Q: A tyrosine, next to a tryptophan in a helix, stands out at this site on a Brevibacterium protein-tyrosine-phosphatase.

The target sequence is: MSAQADSRQATETGEVSIVFVCTGNICRSAMAERIAAAELSDLPVHIDSAGISDEEHGNPIDPRAARVLTERGYDTAGHAARELTLDWLASRDIAIVMTERHRQATERLLESVPEAERPEVRMLRSYDPACAGASGADLDVFDPWYGDQAGFYETYDMITAALPGIRAAVEERR

The starting minibinder, 66 residues long, is: GISEEEMVQEMLRRHLSDFVIYVRRVARKEGKPEPTEEEIEEVLKEFAKTRDPKEFKEMIEELLGR

Predicted structure:
Amino acid sequence: MSAQADSRQATETGEVSIVFVCTGNICRSAMAERIAAAELSDLPVHIDSAGISDEEHGNPIDPRAARVLTERGYDTAGHAARELTLDWLASRDIAIVMTERHRQATERLLESVPEAERPEVRMLRSYDPACAGASGADLDVFDPWYGDQAGFYETYDMITAALPGIRAAVEERR
Amino acid sequence: GISEEEMVQEMLRRHLSDFVIYVRRVARKEGKPEPTEEEIEEVLKEFAKTRDPKEFKEMIEELLGR
């Protein structure tokens, strides 16, 4: 009888593996992946992103998100939206989710994984020092897809505000 | 096929949570009363039926009291 798939796919050599999770993987989590990969490039990290839905499968970063990223000097090429799988999620050290709903969906996916083998699941804004003491839905990152370009700059700001806490978490795991 | 009712339910299942979060945040940021979840849901249902982005944006503006 085969056991669970291997829990660590990306790193056996001291890298910390992070997956950013939102709904469609073309806005929030795609932006977070590109920003964090660039801003934490001095650390031994592996960073990718996924959606809890396959509705955007294969699609590039939303043009409005790409505009913010490009203006700020980040690479947007080569992104193909993907739905999060159990094997993928279970192989990570940390899953960083955008909303309480995403957190619940991610933890539901992990129900068959022994607790000691699960990734840490954290809300993005829990890493933002300005959100100390906030929990649950108070930490939600709204989906900018429904609005105009301004919402994508706001999403960018929330992601960058979380970077110091993410950096600290990676450094702690050494 | 997929019926209109099935398309509406699929849209709600996939997107209602994110849309509610978006609307509530904008209403709060602008100092306006938050629409009820039912009012928000009706806007998304209409978009699922019409797939008209201009009408959807207009309905969002109205929902937010703009």

How do the two meet?

A: Mostly through the binder's first helix, with its third helix also reaching that tyrosine, the target's Tyr146. Every structure and binding effect described here is computed, not measured.

Q: Will the target be bound less tightly with methionine in place of the binder's Arg25?

A: No, about equally tightly, by prediction. In the first helix, arginine lies against the target's Phe142 and forms a salt bridge with its Glu154. Methionine keeps only the Phe142 contact, which suggests that the charge is dispensable. The starting design stays in place.

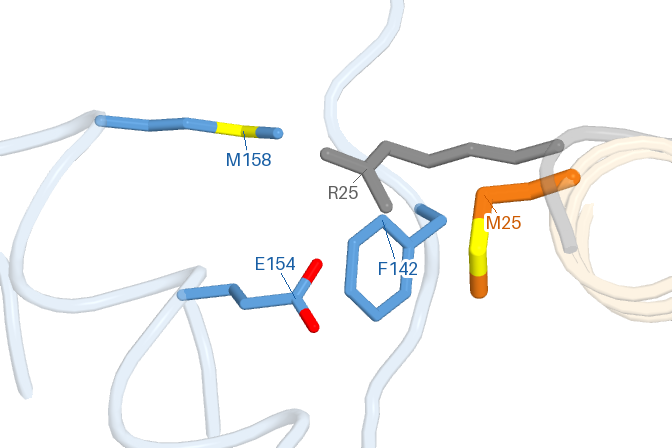
Methionine (orange) in place of binder Arg25 (gray), with the target's Phe142, Glu154 and Met158 in blue. Dashes in these pictures mark polar contacts in a single prediction; a bond that most other predictions lack is treated as absent in the text.

Q: Is the design with proline in place of Tyr22 a weaker or stronger partner for the target?

A: Weaker, the predictions suggest. The tyrosine, in the first helix, rests against the target's Tyr146 and Gly147, while the proline design cannot be placed reliably. Proline removes the aromatic ring and probably disturbs the helix too, so Tyr22 stays.

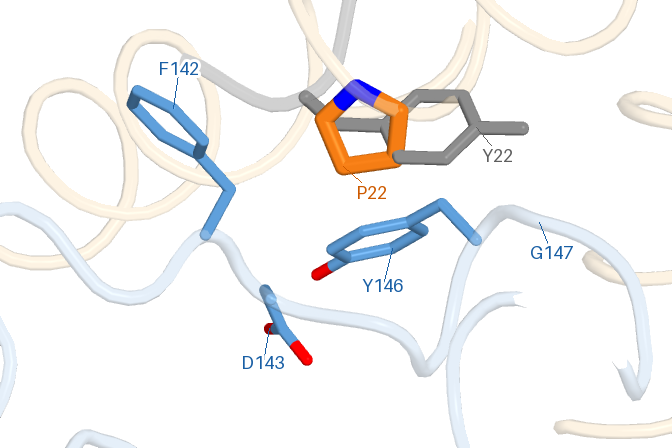
Proline in place of binder Tyr22, with the target's Phe142, Asp143, Tyr146 and Gly147.

Q: What is the binding consequence of tyrosine in place of Phe19?

A: Decline, as predicted. This first-helix phenylalanine sits against the target's Tyr146. The added hydroxyl may be hard to accommodate, but the new complex is too uncertain to show that. Phe19 is kept.

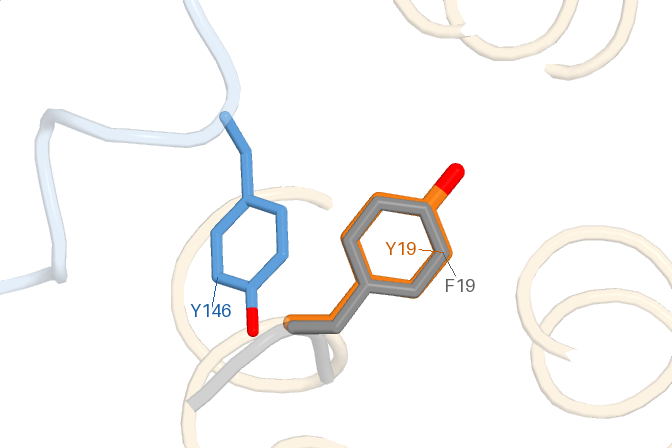
Tyrosine in place of binder Phe19, with the target's Tyr146.

Q: Will asparagine in place of Arg25 loosen the hold on the target?

A: Yes, a looser hold is predicted, and the mutation is dropped. No dependable arrangement emerges to compare with arginine's contacts to the target's Phe142 and Glu154. A short, polar side chain plausibly covers the phenylalanine less well than arginine or methionine does.

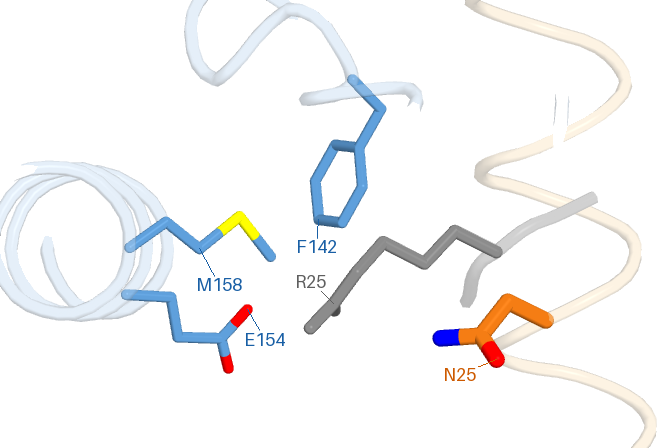
Asparagine in place of binder Arg25, with the target's Phe142, Glu154 and Met158.

Q: Does glutamate in place of Arg14 make a weaker or stronger partner?

A: Apparently neither, as modelled, so Arg14 remains. From the first helix it forms salt bridges with the target's Asp54 and Glu55. Glutamate instead hydrogen-bonds to the target's Ser53 and brings a like charge near Glu55. Tolerance of this reversal suggests that those bridges contribute little.

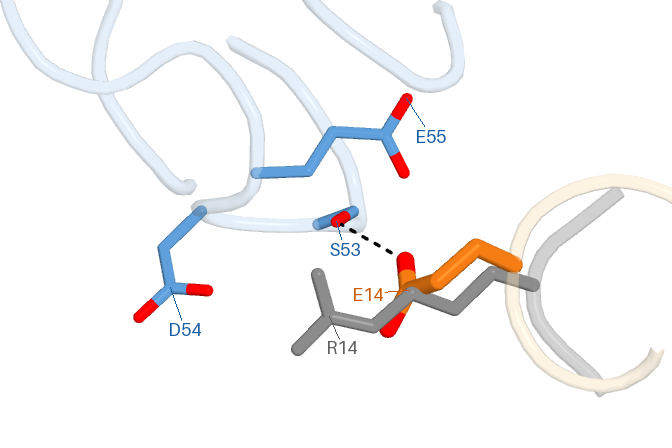
Glutamate in place of binder Arg14, with the target's Ser53, Asp54 and Glu55.

Q: What verdict describes binding with arginine in place of Lys29?

A: Decline is the prediction. The lysine, late in the first helix, pairs with the target's Glu154. Arginine keeps the positive charge, yet its design has no trustworthy placement, so the contacts leave the result unexplained. Lysine stays.

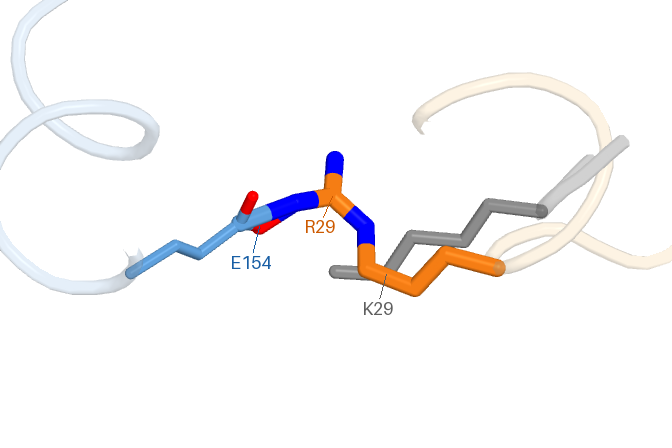
Arginine in place of binder Lys29, with the target's Glu154.

Q: Will the target be bound less tightly with histidine in place of Arg25?

A: No, far more tightly, by prediction. Histidine keeps the contact with the target's Phe142 and exchanges the salt bridge to its Glu154 for a hydrogen bond. A compact ring with polar nitrogens may suit both the aromatic and the acidic neighbour. This becomes the best design so far, and the next mutation is made on it.

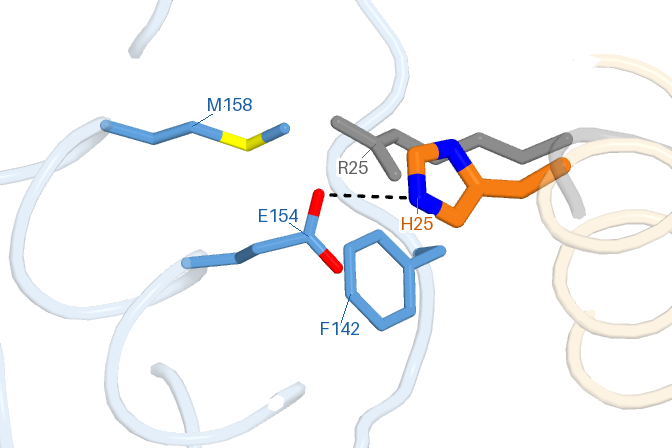
Histidine in place of binder Arg25, with the target's Phe142, Glu154 and Met158.

Q: Is the design with lysine in place of Pro53 a weaker or stronger partner?

A: Stronger, it appears from the modelling. The proline, in the third helix, has no lasting contact with the target, and lysine only grazes the target's Trp145. So light a touch explains little, and the benefit may lie within the binder's own helix. Lys53 is carried forward with His25.

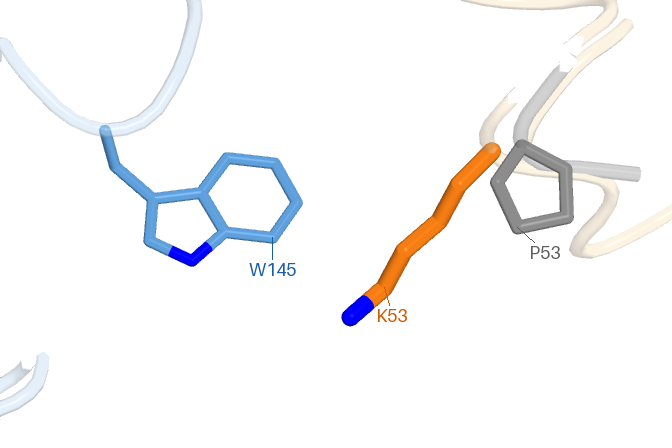
Lysine in place of binder Pro53, with the target's Trp145.

Q: What effect on binding comes from asparagine in place of Arg14?

A: None, or nearly so, as computed. In the best design so far, arginine hydrogen-bonds to the target's Ser53 and pairs with its Asp54. Asparagine just brushes the target's Thr23, Ser53, Glu55 and Arg101. In possible compensation, binder Asp18 gains contact with target Tyr146, and binder Arg13 no longer holds its like charge near Arg101. The mutation is not kept.

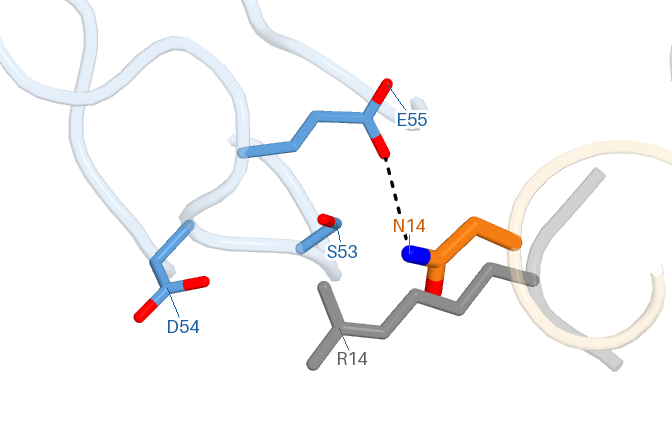
Asparagine in place of binder Arg14, with the target's Ser53, Asp54 and Glu55.

Q: Will binding be less tight with arginine in place of Phe47?

A: No, it is predicted to be about as tight. The phenylalanine, in the second helix, leans on the target's Trp145, while arginine finds no steady partner. The binder's Arg13 and Arg14 also lose bonds to the target's Arg101 and Asp54. New contacts may offset this, as binder His15 meets target Trp145 and Tyr146, and binder Asp18 meets Tyr146. Phe47 stays.

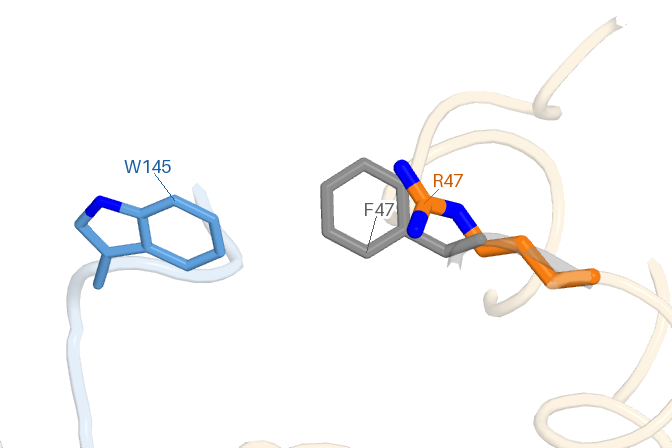
Arginine in place of binder Phe47, with the target's Trp145.

Q: Does alanine in place of Asp18 give a weaker or stronger partner?

A: Far weaker, by prediction. From the first helix, aspartate hydrogen-bonds to the target's Thr23, forms a salt bridge with its Arg28, and lies against its Asp143 despite their shared charge. The alanine design settles into no reliable position, probably because a methyl group can supply neither polar bond. It is set aside.

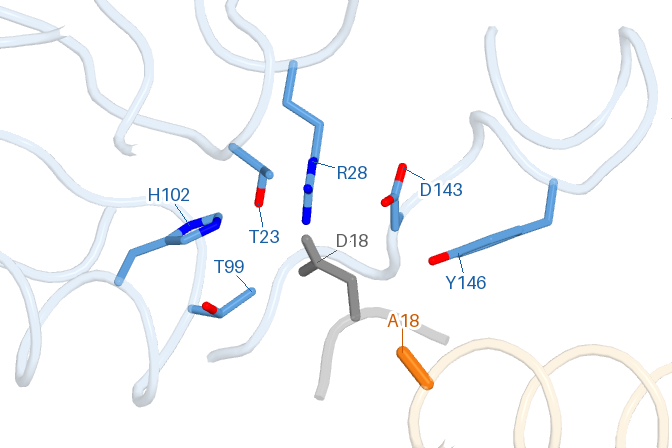
Alanine in place of binder Asp18, with target residues including Thr23, Arg28 and Asp143.

Q: Describe the binding consequence of valine in place of Phe47.

A: Decline, and the predicted drop is large. Contact with the target's Trp145 disappears, along with binder Arg13's backbone hydrogen bond to target Arg101 and binder His15's packing against target Glu55. Arginine also gives up Trp145 without harm, so that loss alone is no explanation. Short, branched valine may support the second helix poorly, and it is discarded.

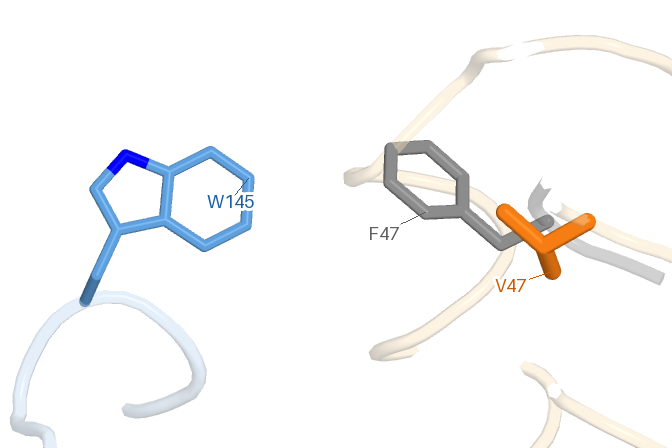
Valine in place of binder Phe47, with the target's Trp145.

Q: Will the target be held less tightly with leucine in place of Asp18?

A: Yes, far less tightly, as modelled, and the binder's placement is uncertain. Leucine offers bulk but cannot reproduce aspartate's bonds to the target's Thr23 and Arg28. Taken with alanine, this suggests that the spot needs polar chemistry. Asp18 remains.

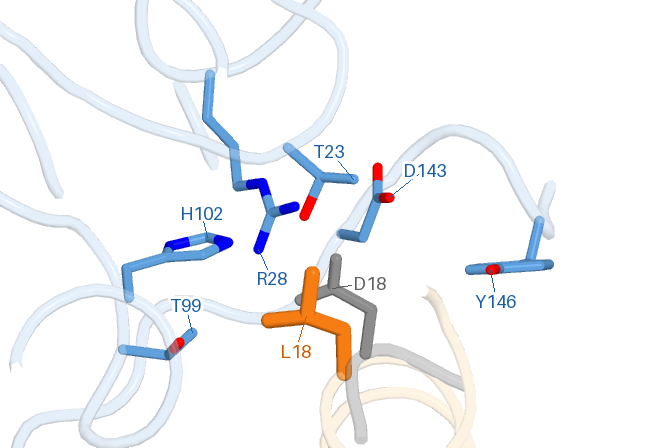
Leucine in place of binder Asp18, laid onto the earlier design's pose, with target residues including Thr23, Arg28 and Asp143.

Q: Is the design with tryptophan in place of Phe47 a weaker or stronger partner?

A: Apparently neither, in the predictions. The larger ring still rests on the target's Trp145. The binder's His15 shifts its hydrogen bonding from target Glu55 to target Tyr146, its Asp18 also meets Tyr146, and its Arg14 loses the bridge to target Asp54. These changes seem to balance, so phenylalanine is retained.

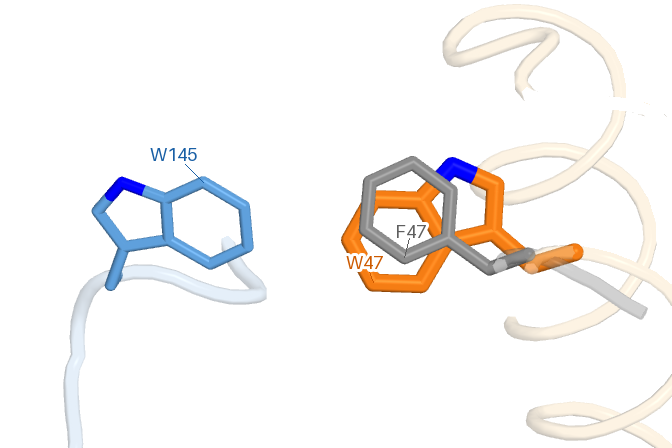
Tryptophan in place of binder Phe47, with the target's Trp145.

Q: What verdict sums up binding with glycine in place of Phe56?

A: Decline, predicted to be steep. The phenylalanine reaches from the third helix to the target's Tyr146. Glycine has no side chain to do so, and binder His15 also stops packing against target Glu55. Glycine may loosen the helix as well as uncover the tyrosine. Phe56 stays.

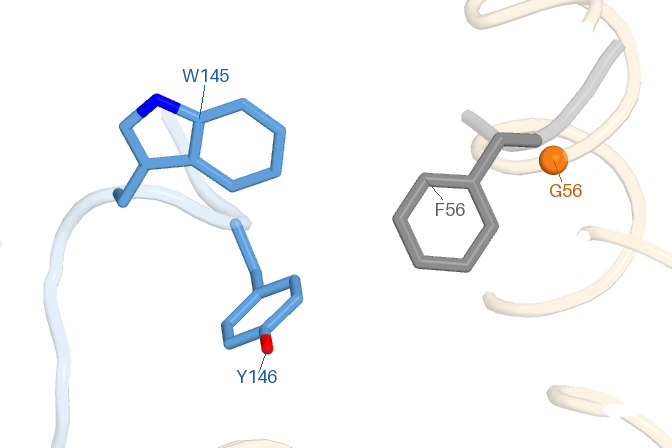
Glycine in place of binder Phe56, with the target's Trp145 and Tyr146.

Q: Will the target be bound less tightly with tyrosine in place of Lys29?

A: Yes, less tightly, by computation. Lysine lies along the target's Glu154 and forms a salt bridge with it, whereas tyrosine makes no persistent contact. Since arginine also fares worse, lysine's shape probably matters along with its charge, and it is kept.

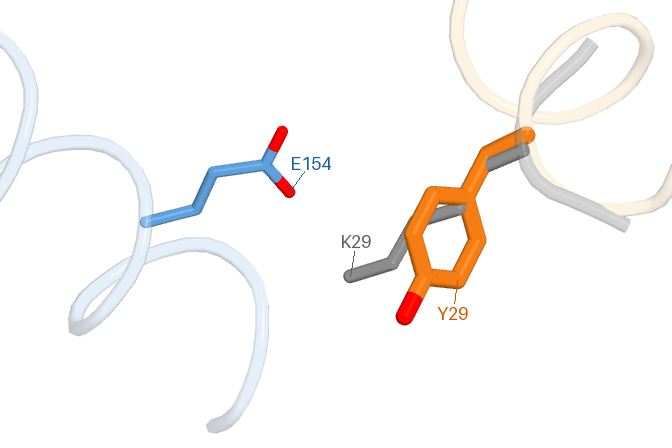
Tyrosine in place of binder Lys29, with the target's Glu154.

Q: Does tryptophan in place of Ser17 make a weaker or stronger partner?

A: Weaker, the modelling suggests. Either residue touches the target's Arg101 from the first helix, but with tryptophan the binder's Arg13 loses its backbone hydrogen bond to that arginine. The bulky ring may push the two apart. Serine remains.

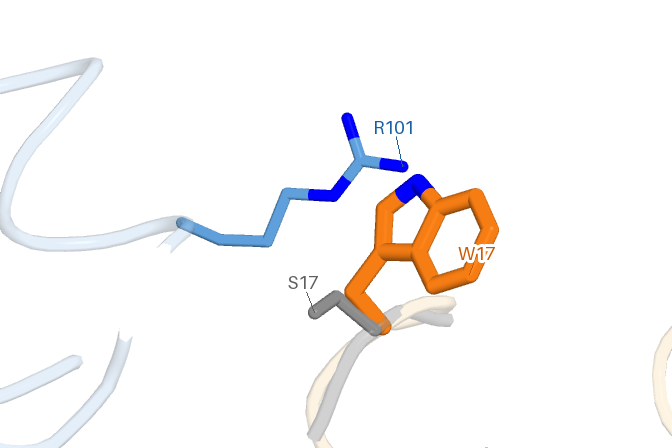
Tryptophan in place of binder Ser17, with the target's Arg101.

Q: What is the binding consequence of tyrosine in place of Met11?

A: Improvement, by prediction. The methionine, in the first helix, makes no regular contact with the target, and tyrosine only skims the target's Glu55. It may add a little surface at the rim, though the contacts hardly account for the gain. Tyr11 joins the best design so far.

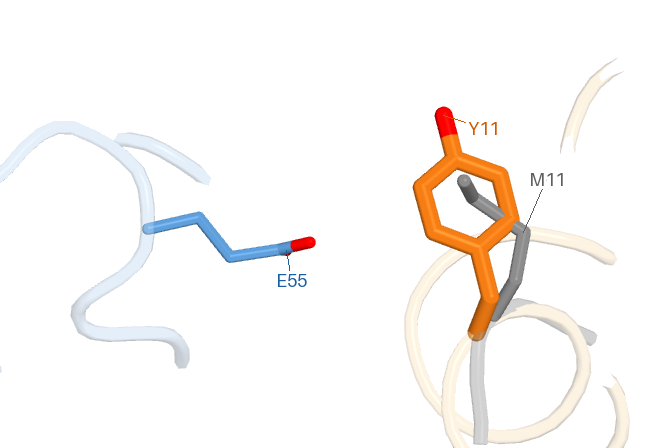
Tyrosine in place of binder Met11, with the target's Glu55.

Q: Will binding be less tight with valine in place of Phe19?

A: Yes, it is expected to be far less tight. Valine still touches the target's Tyr146, and binder Lys53 even settles against target Trp145, so the contacts do not explain the drop. With tyrosine also disfavored, the position may need a large, wholly nonpolar ring. Phe19 is kept.

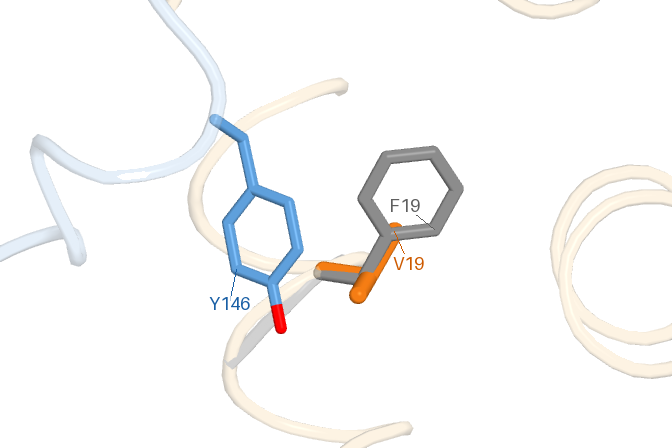
Valine in place of binder Phe19, with the target's Tyr146.

Q: Which design is best overall?

A: The one with tyrosine in place of Met11, histidine in place of Arg25 and lysine in place of Pro53. It is predicted to bind far better than the start, and its interface is modelled with confidence.

Its sequence is: GISEEEMVQEYLRRHLSDFVIYVRHVARKEGKPEPTEEEIEEVLKEFAKTRDKKEFKEMIEELLGR

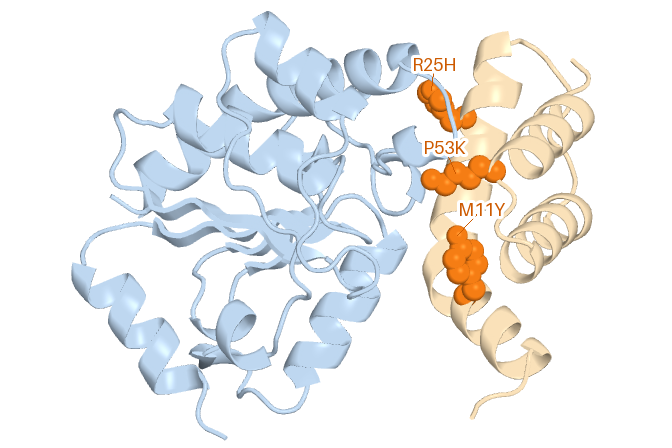
The whole final complex, with the target pale blue, the binder pale orange, and the binder's Tyr11, His25 and Lys53 side chains as orange spheres.

Q: What does this target want from a binder?

A: The predictions favor a first helix that combines polar anchors with aromatic packing. They favor aspartate at binder position 18 for the target's Thr23 and Arg28, histidine at 25 for its Phe142 and Glu154, and lysine at 29 for that same glutamate. The binder's Phe19, Tyr22 and Phe56 gather around the target's Tyr146. The binder's Tyr11 and Lys53 help despite little direct contact.

Binder position 14 tolerates positive, negative or neutral polar side chains, and position 47 accepts phenylalanine, tryptophan or arginine. The predictions argue against nonpolar replacements at 18, valine at 19 or 47, tyrosine at 19, proline at 22, glycine at 56, asparagine at 25, arginine or tyrosine at 29, and bulky tryptophan at 17.